# A minibinder against a Phd/YefM antitoxin

Target, a type II toxin-antitoxin system Phd/YefM family antitoxin from Idiomarinaceae: MQIKTISYIKQNAASLDVEEPIVVTQGGNPVYRIESEASARQRDEAIATLKLMNLAERDIRNQNLLSLSEAKERLERELSTKKFEL

Starting binder, 71 residues in three helices: MSEEEERKEVKKLLEKALKAFKKAIEELPPEKKRKYENYYNAVKRMIERAGSVEALINILLIIIDLLKEIS

Structure prediction before any mutation:
């Protein structure tokens, strides 16, 4: 984690090293954070994973263990609708 | 059906479901793509880490729900 003033960012915007996130201070207070796109995507994907795990745990479907053949039928039905004609 | 045969079959269905989901995402307007791309990448990671056929079937059901939502 890097700490830089807003003045530093203004002077060096074209050459920032963001392999480690930068906390930007203004008047000694943290006001912004700058990070790489790769780091942001990794965090967003982790959040999505947690959301999907919560959905799976709360899905009433888990109470009625579906057979593989039942899951296959549901997939084939979903794929045969207009939205997935290919 | 043996567990090994069942695992192969569900992985085949997962591949089919993922392909359909990816194609559906590509047809979304740009403002909606990022949300579902995050779900797509998350599902792929969950498949890689799944330790049982039951876990794989549950992931397949999640993808089916996503296909239904995205439409």
């Amino acid at each position: 984690m890097q700490i830089k003033t807003i003045s530093y960012i203004k002077q060096n915007a074209a050459s920032l090293d963001v392999e480690e996130p930068i906390v930007v201070t203004q008047g000694g207070n943290p006001v912004y954070r700058i990070e790489s796109e790769a780091s942001a995507r990794q965090r967003d994907e982790a959040i999505a994973t947690l959301k999907l795990m919560n959905l799976a745990e709360r899905d009433i479907r888990n109470q009625n263990l579906l057979s593989l053949s039942e899951a296959k039928e549901r997939l084939e039905r979903e794929l045969s609708t207009k939205k997935f004609e290919l | 059906m043996s567990e090994e045969e069942e695992r192969k079959e569900v992985k085949k269905l997962l591949e089919k479901a993922l392909k359909a989901f990816k194609k559906a995402i590509e047809e979304l307007p740009p403002e909606k793509k990022r949300k579902y791309e995050n779900y797509y990448n998350a599902v792929k990671r969950m498949i890689e880490r799944a330790g049982s056929v039951e876990a794989l079937i549950n992931i397949l059901l999640i993808i089916i729900d996503l296909l239904k939502e995205i439409s």

The site runs along two helical stretches of the target, from about Glu37 to Leu86, taking in the loop between them and the tail. All structures and binding outcomes here are computer predictions, not measurements. Each candidate makes one or more swaps in the binder and is compared with the incumbent, the best design so far.

## The target's tail and Leu68

Binder Lys23, on helix 1, only grazes target Leu86. If we introduce K23E, should we expect the binder to improve?

Prediction: No, expect no meaningful change. The glutamate finds no lasting partner, so charge probably matters little at this fringe position. The starting design remains the incumbent.

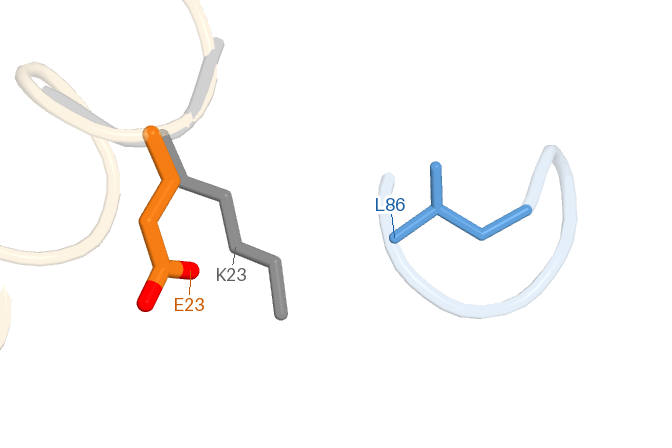
K23E beside target Leu86, with the old side chain gray, the new one orange and target residues blue. Throughout, dashed lines are the polar contacts of just the one model drawn; the discussion ignores those that don't recur across predictions.

Binder Glu6, early in helix 1, rests against target Leu68. Should E6K be avoided?

Prediction: Not necessarily; it is neutral, and is not kept. Lysine also rests on Leu68, suggesting that the contact uses the side chain's carbon stem rather than its charge.

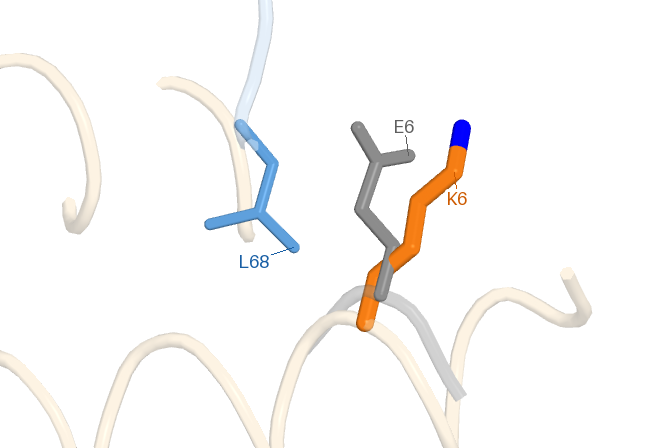
E6K beside target Leu68.

Binder Leu67, on helix 3, lies against target Glu78 and Phe84. Would L67F make binding worse or better?

Prediction: Neither, so the incumbent stands. The ring also reaches target Leu79, but binder Lys68 loses its backbone hydrogen bond to target Glu78. These changes may offset each other.

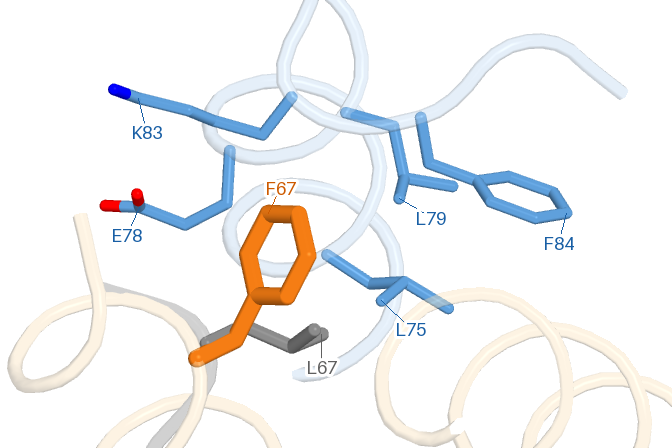
L67F among target Leu75, Glu78, Leu79, Lys83 and Phe84.

## Along the target's helices

Binder Glu6 touches target Leu68, while Ile70 on helix 3 has no regular partner. On helix 2, Asn41 hydrogen-bonds to target Glu45 and Arg45 forms a salt bridge with it. Does E6G/N41D/R45M/I70S weaken binding?

Prediction: Yes, it does, and the candidate is dropped. No reliable bound arrangement emerges, so new contacts cannot be read. Removing a positive charge and adding a negative one beside target Glu45 is a plausible cause, but glycine could also loosen helix 1, and no swap is isolated.

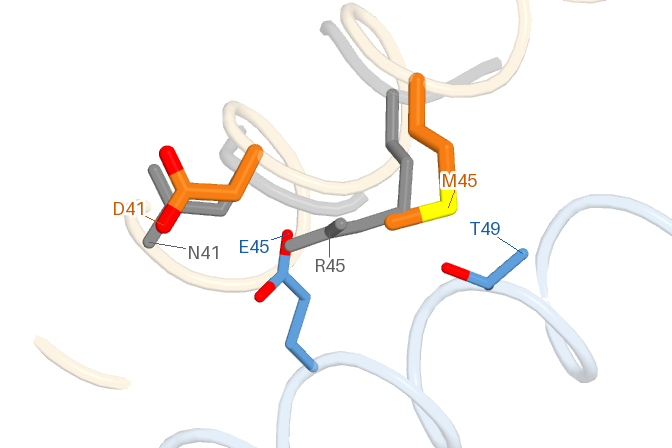
N41D and R45M near target Glu45 and Thr49.

Binder Ile57, on helix 3, leans on target Leu68. What happens to binding with I57V?

Prediction: It is roughly unchanged, and isoleucine stays. Valine still reaches Leu68, so the extra carbon appears dispensable.

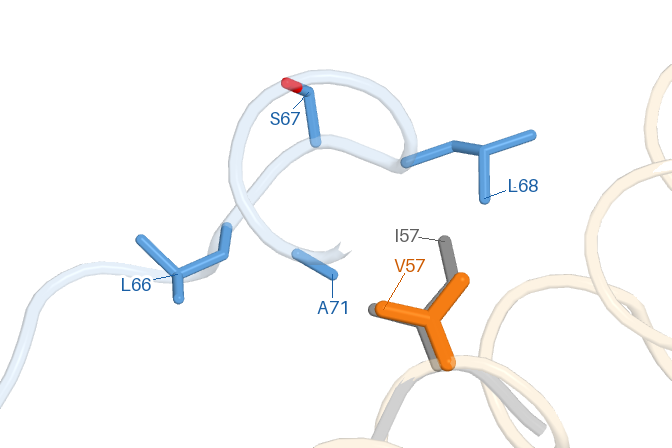
I57V near target Leu66, Ser67, Leu68 and Ala71.

Binder Lys68, near the end of helix 3, touches target Glu78 and makes a backbone hydrogen bond with it. Does K68L raise, lower or preserve binding?

Prediction: It preserves it, and is not adopted. Leucine keeps the packing without the hydrogen bond, which suggests that bond is not essential.

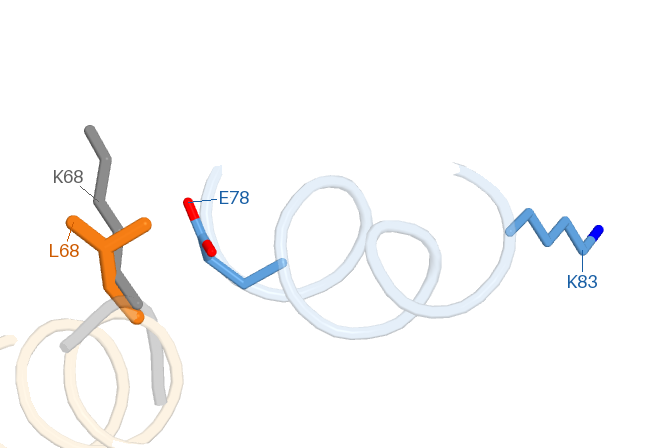
K68L beside target Glu78 and Lys83.

Binder Lys23 grazes target Leu86, and Asn38 on helix 2 skims target Asp44, Glu45 and Ala48. Binder Ile57 meets target Leu68, and Leu67 meets target Glu78 and Phe84. Should we expect K23L/N38H/I57L/L67F to improve the binder?

Prediction: No, expect much the same binding, leaving the incumbent in place. Leu23 reaches target Phe84, His38 settles against target Arg41, Asp44 and Glu45, and Phe67 adds target Leu79 and Lys82. However, Leu57 shifts to target Ser67, and binder Val10 loses target Leu68. Packing seems to be redistributed without net benefit.

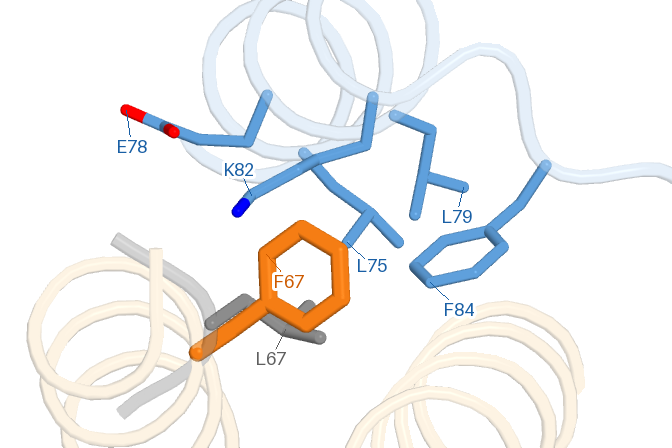
L67F among target Leu75, Glu78, Leu79, Lys82 and Phe84.

Binder Ile62, on helix 3, sits on target Leu52 and Ala56. Should I62F be avoided?

Prediction: Not necessarily; it is neutral, though not retained. The ring reaches target Ala48, Lys51 and Leu52. Meanwhile binder Tyr39 loses target Leu52 and binder Asn41 loses target Glu45, so the bulk may simply displace other contacts.

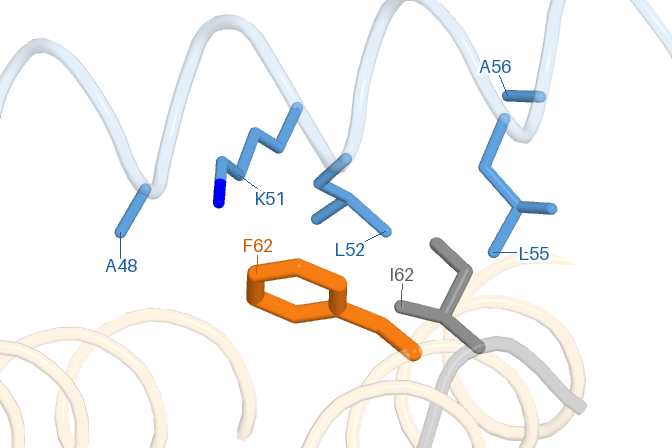
I62F among target Ala48, Lys51, Leu52, Leu55 and Ala56.

## The target's tail and connecting loop

Binder Ala24, on helix 1, touches target Phe84. Would A24E make binding worse or better?

Prediction: Neither, and the incumbent holds. Glutamate lies against target Lys82 instead, without a salt bridge, apparently an even trade.

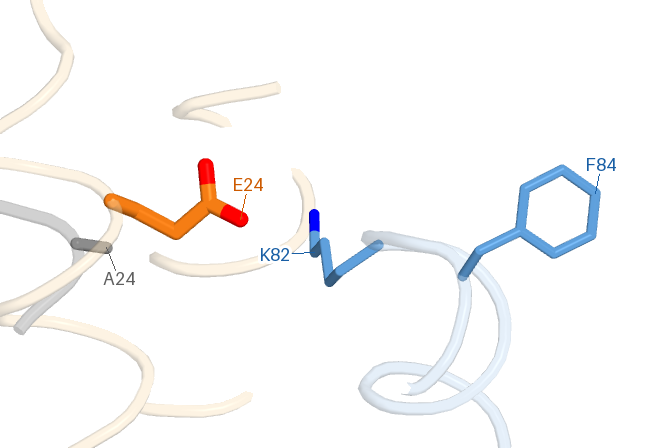
A24E beside target Lys82 and Phe84.

Binder Leu61, on helix 3, nestles against target Leu66 and Ala71. Does L61Q weaken binding?

Prediction: No, it strengthens it, and this candidate becomes the incumbent. Glutamine keeps contact with Leu66 and hydrogen-bonds to the backbone of target Asn64 and Leu66. Binder Asn58 also gains target Ala56 and Leu65. Loops often leave backbone groups unpaired, and an amide can satisfy them where leucine cannot, which likely explains the gain.

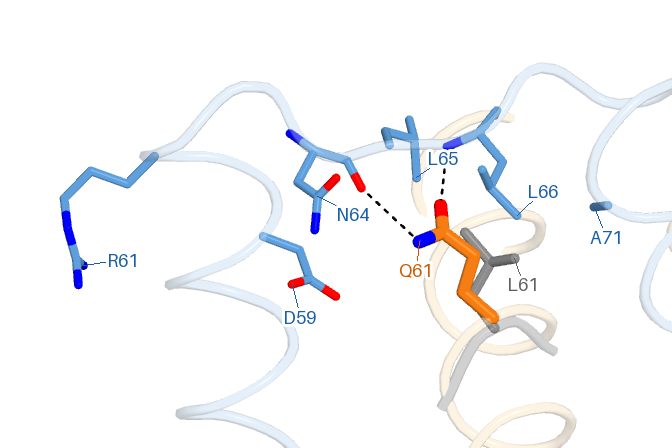
L61Q near target Asp59, Arg61, Asn64, Leu65, Leu66 and Ala71.

With Gln61 in place, binder Ile57 still leans on target Leu68. What happens to binding if we now make I57V?

Prediction: Very little, and the swap is set aside. Valine holds Leu68, and binder Asn58 loses target Leu65 at no apparent cost.

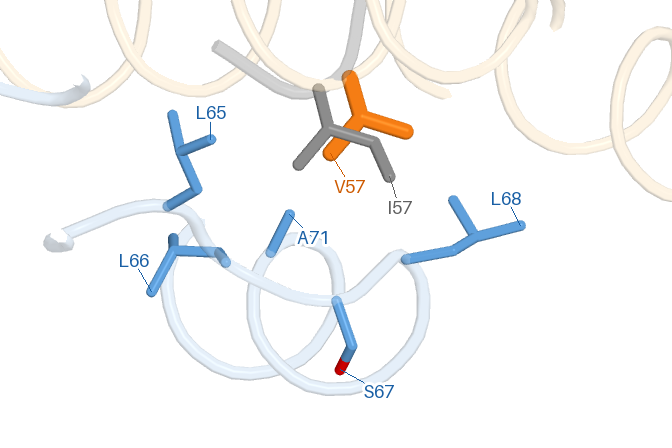
I57V near target Leu65, Leu66, Ser67, Leu68 and Ala71.

Binder Asp65, on helix 3, forms a salt bridge with target Arg74 in the incumbent; in the starting design it lay close to target Asp59. Does D65R raise, lower or preserve binding?

Prediction: It raises it, and Arg65 joins Gln61 in the new incumbent. Arginine forms a salt bridge with target Asp59 and lies against target Leu55. One salt bridge replaces another, so the benefit probably comes from removing an acid near Asp59 and adding packing from the longer side chain.

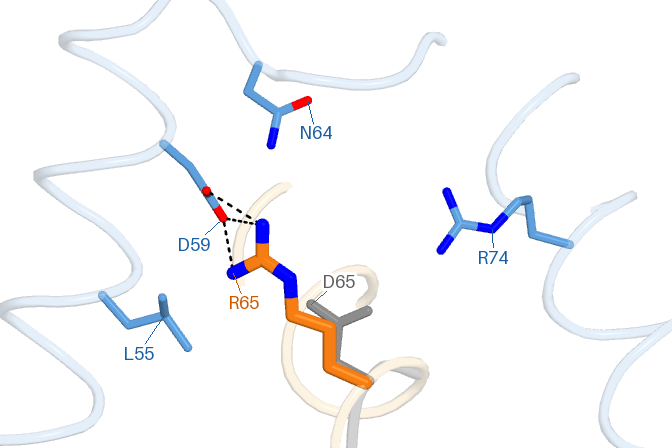
D65R among target Leu55, Asp59, Asn64 and Arg74.

## Across the three binder helices

On binder helix 1, Leu13 meets target Lys72 and Leu75, and Glu27 has no stable contact. On helix 3, Leu60 meets target Ala71, and Ile64 meets target Arg74 and Leu75. If we introduce L13K/E27W/L60I/I64G, should we expect improvement?

Prediction: No, expect a steep decline; the incumbent stays. Lys13 gains a salt bridge with target Glu76 but leaves Leu75, which Gly64 only brushes. Ile60 does reach Leu75, while Trp27 finds no partner. Stripping hydrophobic cover from Leu75 and placing glycine within a helix are likely costs, though the swaps cannot be judged separately.

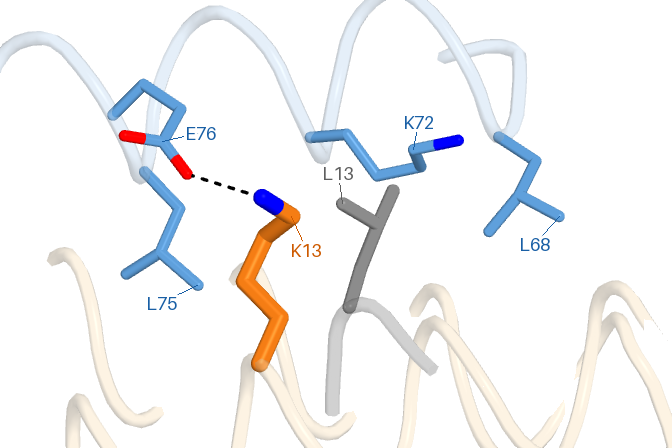
L13K near target Leu68, Lys72, Leu75 and Glu76.

Binder Ile62 still sits on target Leu52 and Ala56. Should I62L be avoided?

Prediction: Not necessarily; it is neutral, and isoleucine remains. Leucine keeps both contacts and adds target Leu55, which binder Arg65 gives up. The patch seems to accept either shape.

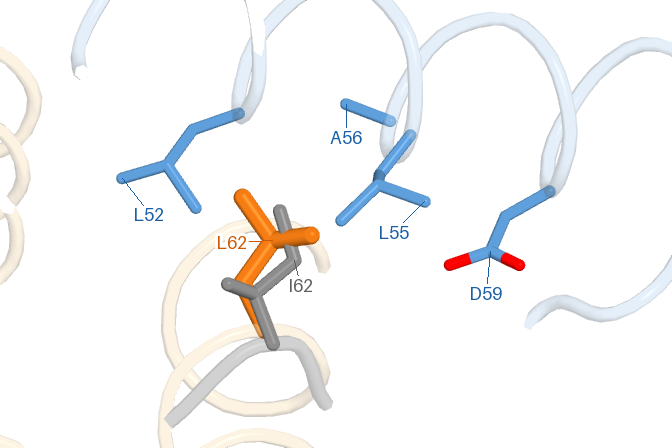
I62L among target Leu52, Leu55, Ala56 and Asp59.

Binder Ala20, on helix 1, grazes target Leu79. Binder Asn41 hydrogen-bonds to target Glu45, Arg45 pairs with that glutamate and hydrogen-bonds to target Thr49, and Ile62 covers target Leu52 and Ala56. Would A20V/N41K/R45E/I62Y make binding worse or better?

Prediction: Much worse, and none of it is kept. Val20 reaches target Leu79, Phe84 and Leu86, and Lys41 takes over the salt bridge. But the binder's new Glu45 only skims target Thr49, and Tyr62 leaves target Leu52 and Ala56 for Leu55. An acid near target Glu45 and a hydroxyl on a hydrophobic patch are both suspects. Bulk alone at position 62 is a weaker explanation, since phenylalanine was tolerated earlier.

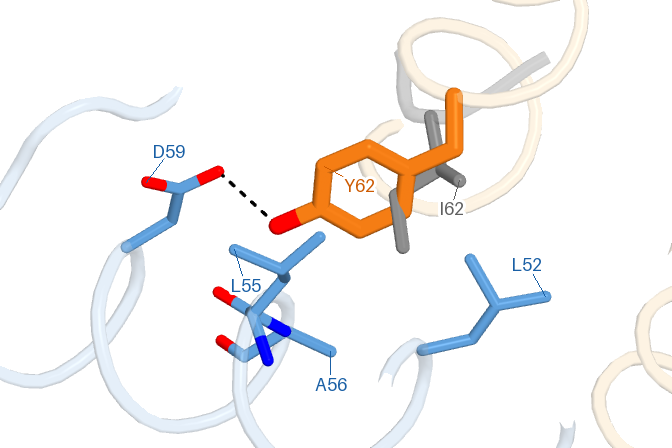
I62Y among target Leu52, Leu55, Ala56 and Asp59.

Binder Ile57 continues to touch target Leu68, now with both Gln61 and Arg65 present. Does I57V weaken binding here?

Prediction: No, binding looks unaffected, and the incumbent is unchanged. Valine again keeps Leu68. Binder Asn58 loses target Ile60 and Leu65, suggesting those contacts contribute little.

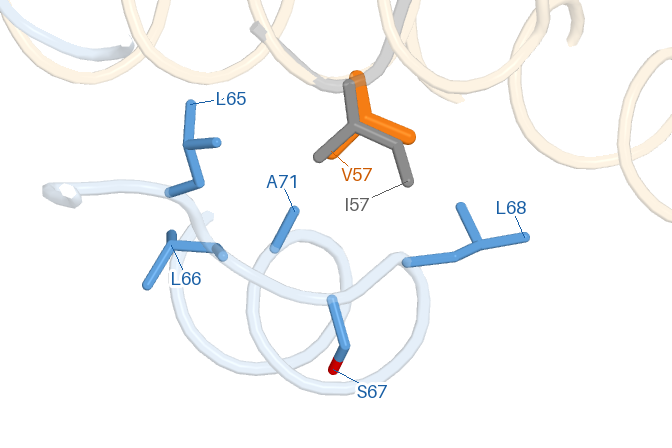
I57V beside target Leu65, Leu66, Ser67, Leu68 and Ala71.

In the incumbent, binder Ala24 has no lasting contact. On helix 2, Asn38 touches target Asp44 and Glu45, Ala42 touches target Ala48 and Thr49, and Val43 just reaches target Leu52. What happens to binding with A24L/N38A/A42P/V43L?

Prediction: It improves, and all four swaps are carried forward. Leu24 lies against target Lys82 and Phe84, and binder Ala20 and Lys23 also meet Phe84. Leu43 settles on target Leu52, Ala38 keeps target Asp44, and Pro42 touches target Glu45 and Thr49. Fuller hydrophobic packing is a plausible reason, but no swap can be credited alone. Proline usually strains a helix and may be merely tolerated.

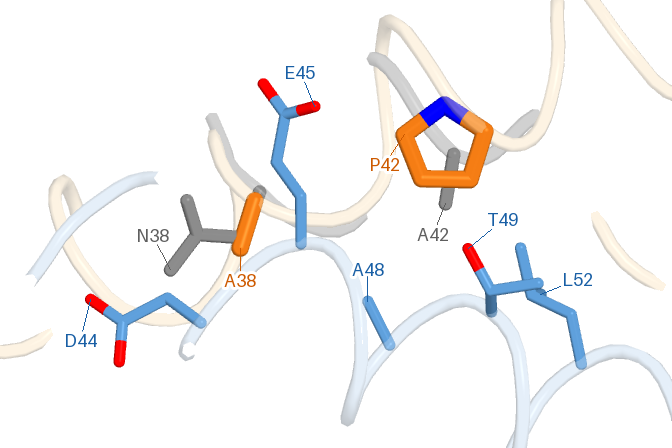
A42P and N38A near target Asp44, Glu45, Ala48, Thr49 and Leu52.

## The whole interface

The best design carries A24L/N38A/A42P/V43L/L61Q/D65R. It is predicted to bind far better than the start, with a confidently modelled interface.

Its sequence: MSEEEERKEVKKLLEKALKAFKKLIEELPPEKKRKYEAYYNPLKRMIERAGSVEALINILQIIIRLLKEIS

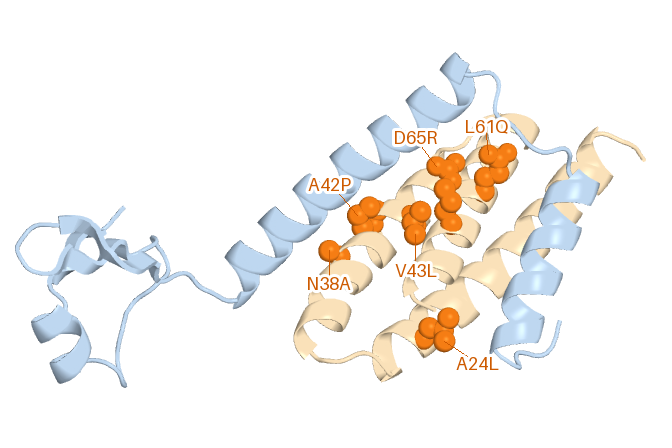
The final complex, with the target pale blue, the binder pale orange and side chains that differ from the start as orange spheres.

The predictions most clearly favor two features of binder helix 3, each tested alone: glutamine at 61, hydrogen-bonding to the target's loop backbone, and arginine at 65, pairing with target Asp59.

Around these, they favor hydrophobic cover: binder Leu13 and Ile64 on target Leu75, isoleucine or valine at 57 on target Leu68, and isoleucine or leucine at 62 on target Leu52 and Ala56. Binder Leu24 on target Phe84 and Leu43 on target Leu52 fit this picture, but are supported only as part of a group. Binder Asn41 and Arg45 supply polar and positive partners for target Glu45.

The predictions argue against an acid at binder position 65. More tentatively, since these changes came in combinations, they disfavor acids facing target Glu45, lysine at 13, glycine at 64 and tyrosine at 62. The single swaps at binder positions 6, 23, 67 and 68 change little, and extra contacts alone do not reliably improve predicted binding.